A nanobody against Protein C10

The target was Protein C10 from scale insects (Coccoidea), or possibly one domain of it.

Target sequence: MESNHLQTPEYQVSVILLQILEKLKEEPAASKLKSAKVLAGNDSMRIMQYVLPIVMQVQMEVLKINGYEDTRESLMKFTQLVKDLEERDTAIKNLHDVLKSHYLPHVTVYHDKGSSLTLYD

Starting nanobody: EVQLQESGGGLVQAGGSLRLSCAASGRTSSIFSMGWFRQAPGKEREFVAEIFWVVNYTYYADSVKGRFTISRDNAKNTVYLQMNSLKPEDTAVYYCAATLRSNYNERYWGQGTQVTVSS

Folding the sequences together gives this model.
Amino acid sequence: MESNHLQTPEYQVSVILLQILEKLKEEPAASKLKSAKVLAGNDSMRIMQYVLPIVMQVQMEVLKINGYEDTRESLMKFTQLVKDLEERDTAIKNLHDVLKSHYLPHVTVYHDKGSSLTLYD
Amino acid sequence: EVQLQESGGGLVQAGGSLRLSCAASGRTSSIFSMGWFRQAPGKEREFVAEIFWVVNYTYYADSVKGRFTISRDNAKNTVYLQMNSLKPEDTAVYYCAATLRSNYNERYWGQGTQVTVSS
């Protein structure tokens, strides 16, 4: 039996978020995101319209790999779990902010606390 | 399809330091994370530390936080565990582990390296 630390919701959520971020950097999602950003330009509503569905699809695919149902309801439950945990877990908050930055480009401005997360190449 | 080789274990006095290394070979381009687990005699294997490739994210067990530091060498597919302020309860076989992007649910294991901390 592996360490009980690996069974905590904090670890499990962190790993799922990391898997989502990895998948968003891989093909085909990376190219789809690039194309969607070109189509949206600088319009925040178009970014939500064109970019967010791609991010949601990747999230649902990763959730399925991790034993969740591949449904919008499952994604909503996972997102609420992330929100609950990030109130007491700074690492989860930082990972979630990186994820949101794909479709909310000014998220780091809302979290101006003298530090910010930058996506690695 | 990934092979892991640990090194750096040994005997050290309490309060001392050791640095473990783990070199990965084989299909290393698929690495998602690498980390360290440990197992003391008669106990279950427990998580120690992990480092992820995608955003340079590190994660530690509470029992080692502030004393141990995991790091990686991008050029060598190698991770290190710097162990400071060692205690007798850190005595264990330390195993390197890796996860791959091809199957996040499986870990590949090294053979282990013995760390013994004497009082």

The site was largely helical. On the target, L6, Y11, V15, L18, L21, A91 and L95 offered hydrophobic surface, bordered by polar H5, S14 and Q19 and charged E22, K23 and E26. Both chains are numbered sequentially, so nanobody positions follow no antibody scheme.

Every structure and outcome described here was computed, not measured. Each step edited the current lead, the best nanobody so far, and was compared with it.

The first step, R101->Q in CDR3, left the nanobody far less likely to bind, by the model. The arginine had formed salt bridges with target E22 and E26, and the variant could not be placed reliably. Glutamine is polar but uncharged, which suggests that this acidic patch needed a positive partner.

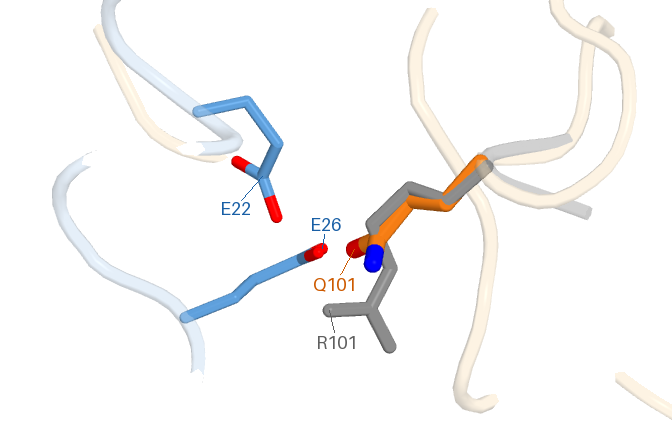
R101->Q laid onto the earlier pose near target E22 and E26, with the old side chain gray, the new one orange and target residues blue. The close-ups each come from a single predicted structure, whose polar contacts are dashed; the text counts only contacts that most of the models share.

V54->N in CDR2 left the modelled chance of binding about the same, and was not kept. Valine had touched target L18, L21 and E22, whereas asparagine met only E22, adding a hydrogen bond to it. Elsewhere, binder F37, E44 and R107 lost their contacts with target L6, M1 and Y11, respectively. The new bond may have offset these losses.

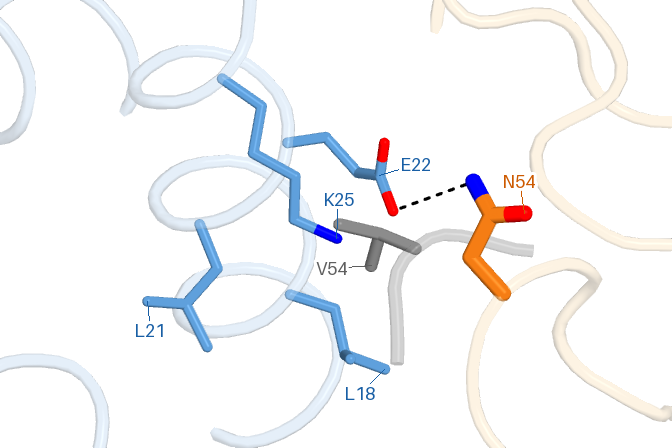
V54->N beside target L18, L21, E22 and K25.

With F32->M + Y104->F, the model judged binding far less likely. F32 in CDR1 had lain against target L18, Q19 and E22, and Y104 in CDR3 against Q19. No dependable pose emerged, so the loss of one ring could not be separated from the loss of the other's hydroxyl.

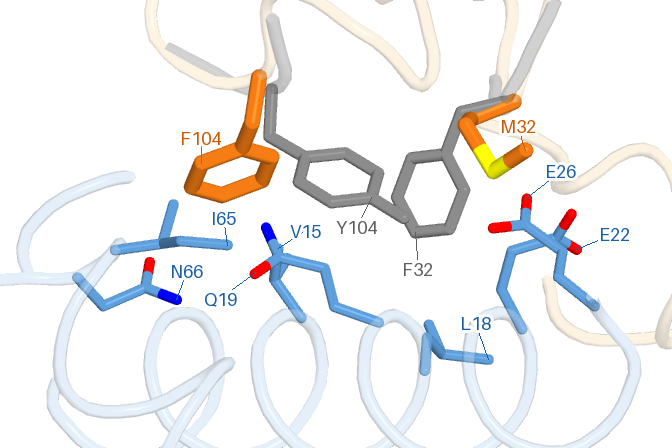
F32->M + Y104->F laid onto the earlier pose near target L18, Q19 and E22.

Y57->W + Y59->F, both in CDR2, also made predicted binding far less likely. Y57 had covered target L18, A91 and L95, while Y59 had met H5 and Y11. The variant's placement was uncertain. Both positions stayed aromatic, so ring character alone was evidently not enough.

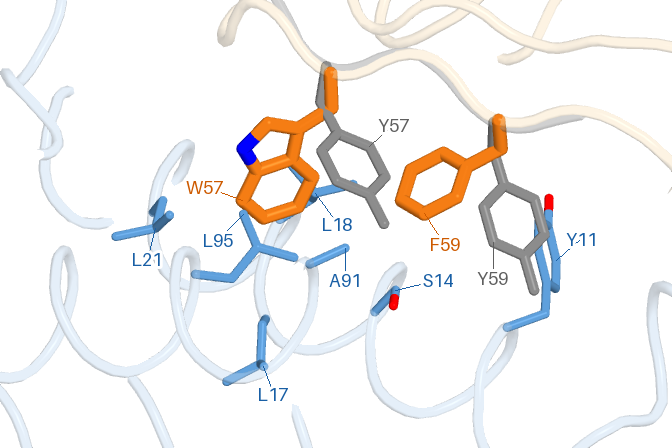
Y57->W + Y59->F laid onto the earlier pose near target Y11, S14, L18, A91 and L95.

After R101->I + Y104->H, the nanobody was far less likely to bind, by the model. Isoleucine could not replace the salt bridges to target E22 and E26, and histidine put a smaller, more polar ring where tyrosine had met Q19. No reliable complex was found. Charge loss was again a plausible cause, though not isolated here.

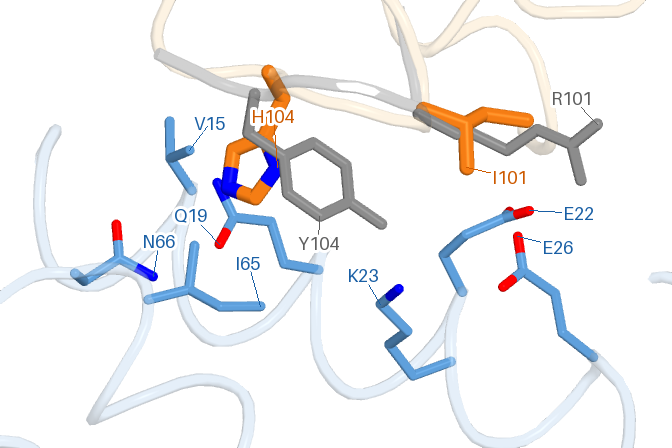
R101->I + Y104->H laid onto the earlier pose near target Q19, E22 and E26.

Y104->S + R107->I sharply lowered the modelled likelihood of binding. These CDR3 edits removed the ring beside target Q19 and the side chain that had hydrogen-bonded to target Y11. Either loss could explain why the variant found no clear position.

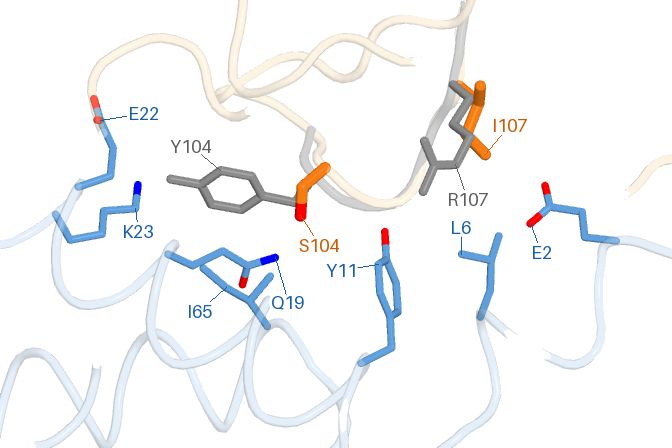
Y104->S + R107->I laid onto the earlier pose near target Y11 and Q19.

F52->L in CDR2 gave a nanobody that the model considered far less likely to bind. Phenylalanine had rested on target V15 and L18, and with leucine the pose became uncertain. Since leucine is also hydrophobic, the ring's size and flat shape probably mattered.

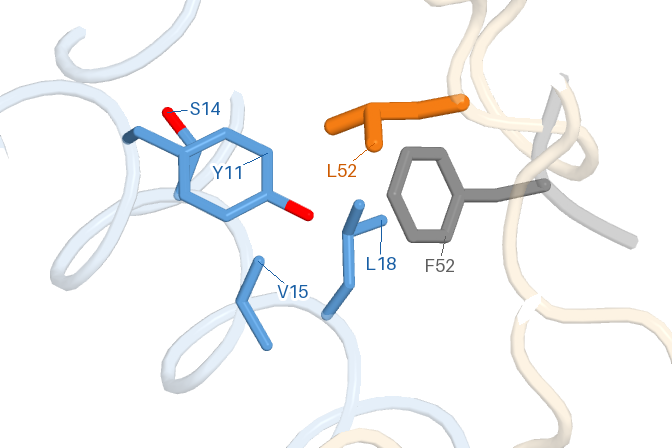
F52->L beside target V15 and L18.

Y59->F + R101->K made binding more likely, by the model, and the variant became the current lead. Position 59 kept target Y11 and exchanged H5 for S14, while binder Y57 gained contact and a hydrogen bond with S14. Lysine retained the salt bridge to target E22 but not to E26, suggesting that the latter was dispensable. Neither edit could be credited alone.

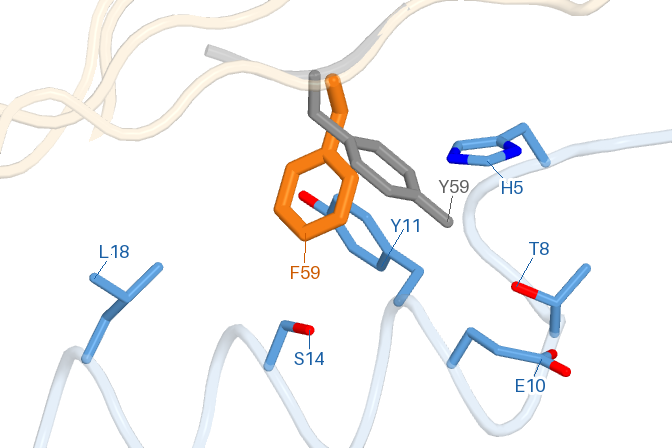
Y59->F beside target H5, Y11 and S14.

For V54->I + N56->D in CDR2, predicted binding was less likely. Isoleucine kept target L21 and E22, gave up L18, reached K25 and made a backbone-to-backbone hydrogen bond with Y120. Aspartate touched target Y120, as asparagine had. The lost L18 contact or the added negative charge may have outweighed the gains.

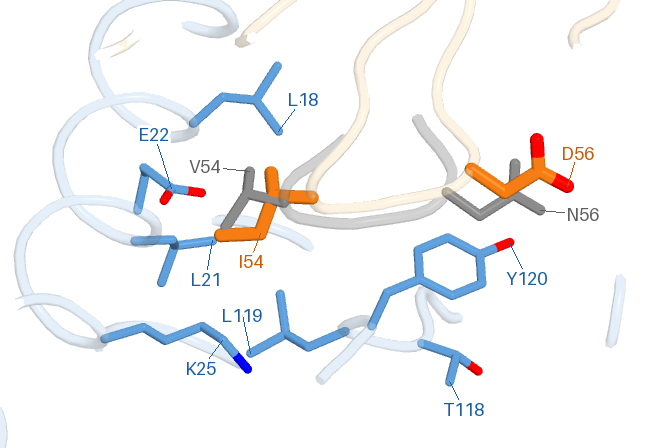
V54->I + N56->D beside target L18, L21, E22, K25 and Y120.

F32->N + E50->Y left the nanobody far less likely to bind in the model. The edits removed the ring against target L18, Q19 and E22, and the hydrogen bond from E50 in CDR2 to target Y11. The nanobody adopted a different pose, with N32 at target P53 and Y50 at M45, which suggests that the original fit depended on at least one of the old side chains.

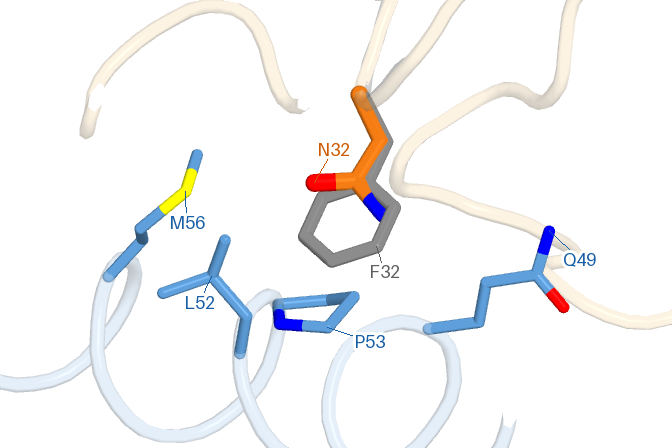
F32->N, with the old binder laid onto the new pose, near target Q49, L52, P53 and M56.

The model rated F52->M + Y104->T far less likely to bind. Methionine kept target L18 but lost V15, and threonine kept Q19 but lost K23, which Y104 touched in the current lead. The pose shifted, pulling binder V54 off target L18 and L21 and breaking the bond from binder Y57 to S14. New contacts, including a salt bridge from binder K101 to target E26, apparently could not make up for the missing rings.

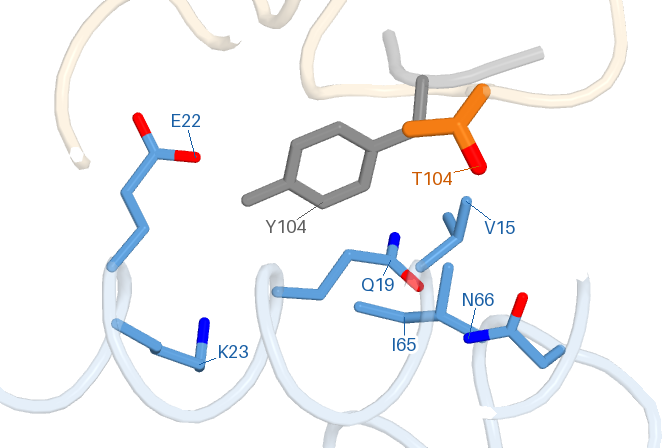
Y104->T beside target Q19 and K23.

With F32->L + V54->A, the predicted chance of binding fell steeply. The old side chains had both touched target L18 and E22, and the variant had no trustworthy pose. Shrinking them together probably left too little surface against that helix.

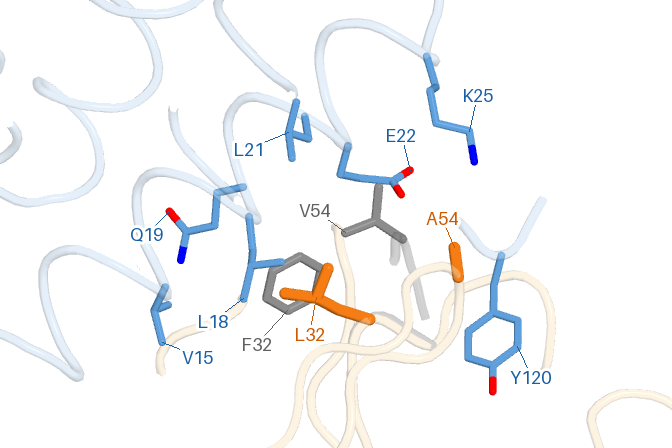
F32->L + V54->A laid onto the earlier pose near target L18, Q19, L21 and E22.

V55->L in CDR2 produced a nanobody more likely to bind, by the model, and was carried forward. Valine had contacted target L119, whereas leucine only grazed L21, L95, V98 and Y120. Its longer reach may have suited this hydrophobic patch, but such light contacts did not fully explain the gain.

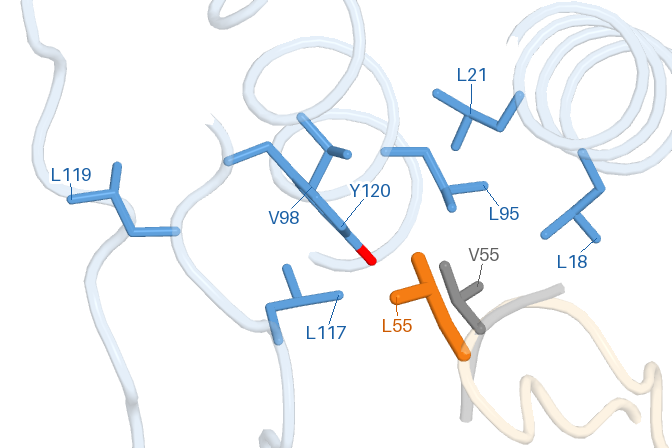
V55->L beside target L21, L95, V98, L119 and Y120.

F59->V + Y104->F raised the modelled likelihood of binding, and both edits joined the current lead. Valine kept target Y11 and traded S14 for H5, so position 59 did not require a ring. F104 touched target Q19 and K23, where tyrosine had just been touching Q19 alone. The gain belonged to the pair, but it pointed to F32->M as the likelier cause of the earlier setback involving Y104->F.

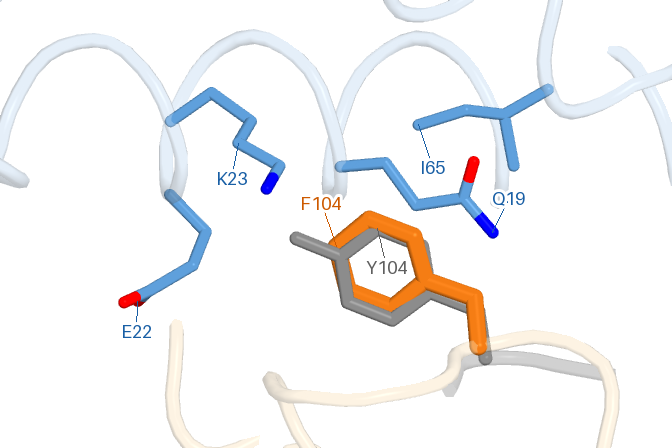
Y104->F beside target Q19 and K23.

F52->N made the nanobody far less likely to bind, by the model, which could not settle on a pose. A small polar amide had replaced the ring against target V15 and L18. Like the leucine and methionine variants, this suggested a need for a broad hydrophobic face.

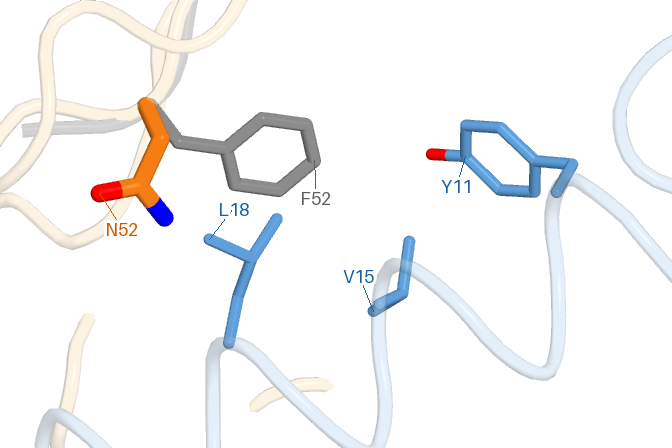
F52->N laid onto the earlier pose near target Y11, V15 and L18.

Binding was predicted to be far less likely after F32->Y + L55->M. Tyrosine kept target L18 and Q19, lost E22, and hydrogen-bonded to the backbone at V15 and Q19. Methionine lay more firmly against target L95 and V98 but left L21. The contacts did not clearly explain so large a drop, although fitting a hydroxyl against the helix may have carried a cost.

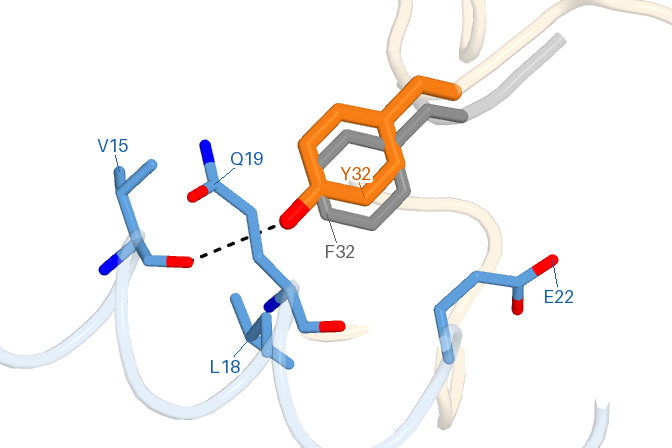
F32->Y beside target V15, L18, Q19 and E22.

F104->E left binding far less likely in the model. The ring had lain against target Q19 and K23, and the glutamate variant could not be positioned with confidence. Although K23 offered an opposite charge, this spot seemed to favor a nonpolar face, perhaps against the lysine's hydrocarbon stem.

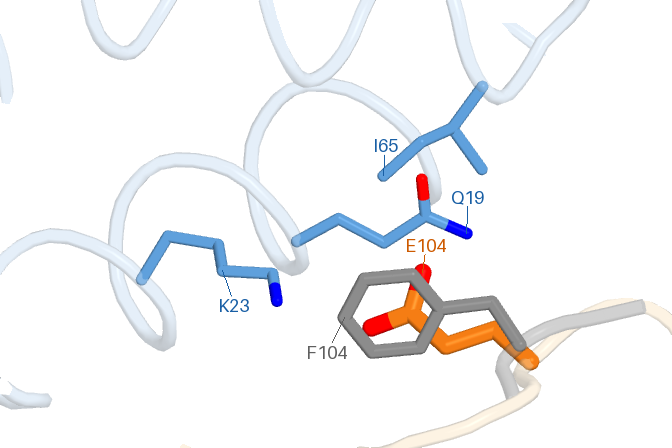
F104->E laid onto the earlier pose near target Q19, K23 and I65.

Y57->W, now on its own, was far less likely to bind, by the model. Tryptophan kept target L18, A91 and L95 and added L117, but lost both the contact and the hydrogen bond with S14. Tyrosine probably suited this spot because its ring covered the hydrophobic surface while its hydroxyl reached the serine.

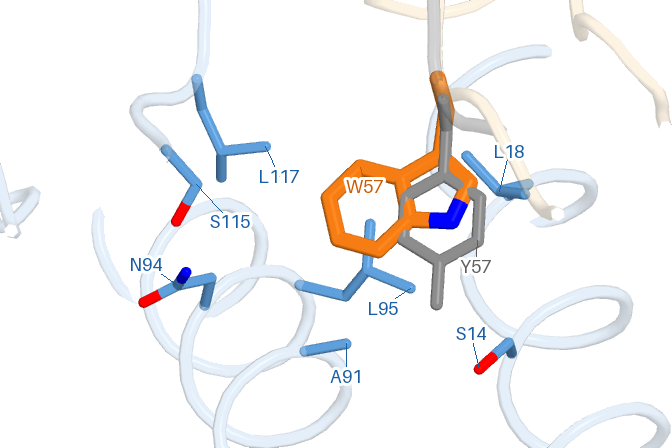
Y57->W beside target S14, L18, A91, L95 and L117.

V54->H + Y57->I greatly reduced the predicted chance of binding. Histidine kept only target E22, and isoleucine exchanged all of tyrosine's partners for L117. In the shifted pose, binder F47 left target L6 and binder V59 left H5 and Y11. Fresh contacts with target L18, E26 and I65 apparently did not compensate.

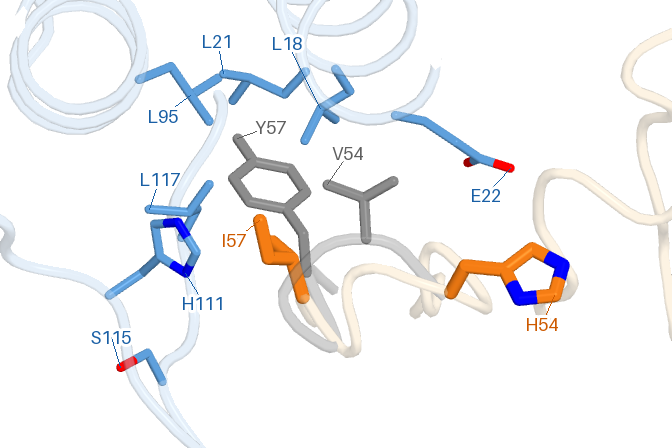
V54->H + Y57->I beside target L18, L21, E22, L95 and L117.

The best design overall carried V55->L + Y59->V + R101->K + Y104->F. By the model, it was far more likely to bind than the starting nanobody, and its interface was predicted with confidence.

Final nanobody: EVQLQESGGGLVQAGGSLRLSCAASGRTSSIFSMGWFRQAPGKEREFVAEIFWVLNYTVYADSVKGRFTISRDNAKNTVYLQMNSLKPEDTAVYYCAATLKSNFNERYWGQGTQVTVSS

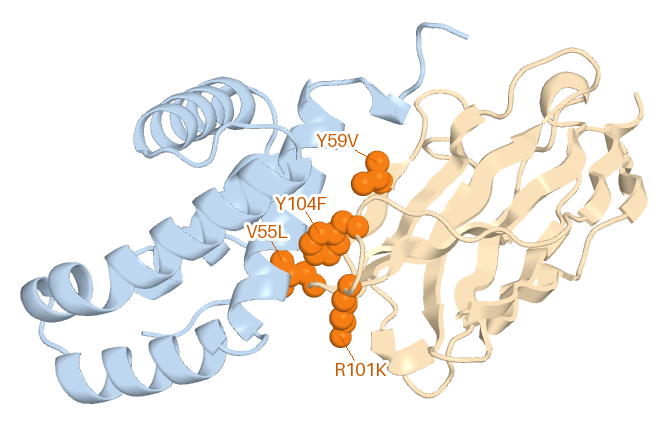
The whole final complex, with the target pale blue, the binder pale orange and the side chains that differ from the start as orange spheres.

For this target, the predictions favored a hydrophobic core built around its L18. On the binder, that meant phenylalanine at 52 against target V15 and L18, tyrosine at 57 reaching target S14, and probably phenylalanine at 32, which was only ever changed alongside another position. Around this core they favored a positive charge at binder 101 facing target E22, a ring at 104 against target Q19 and K23, and leucine at 55. Valine served at binder 54 and 59, with asparagine also tolerated at 54. Binder E50 and R107 remained hydrogen-bonded to target Y11, and framework F37 and F47 covered target L6, though none was tested alone.

The predictions argued against neutralizing binder 101, replacing the ring at 52, putting tryptophan at 57 or making 104 acidic. Added hydrogen bonds or salt bridges did not rescue variants that had lost their close fit to the site.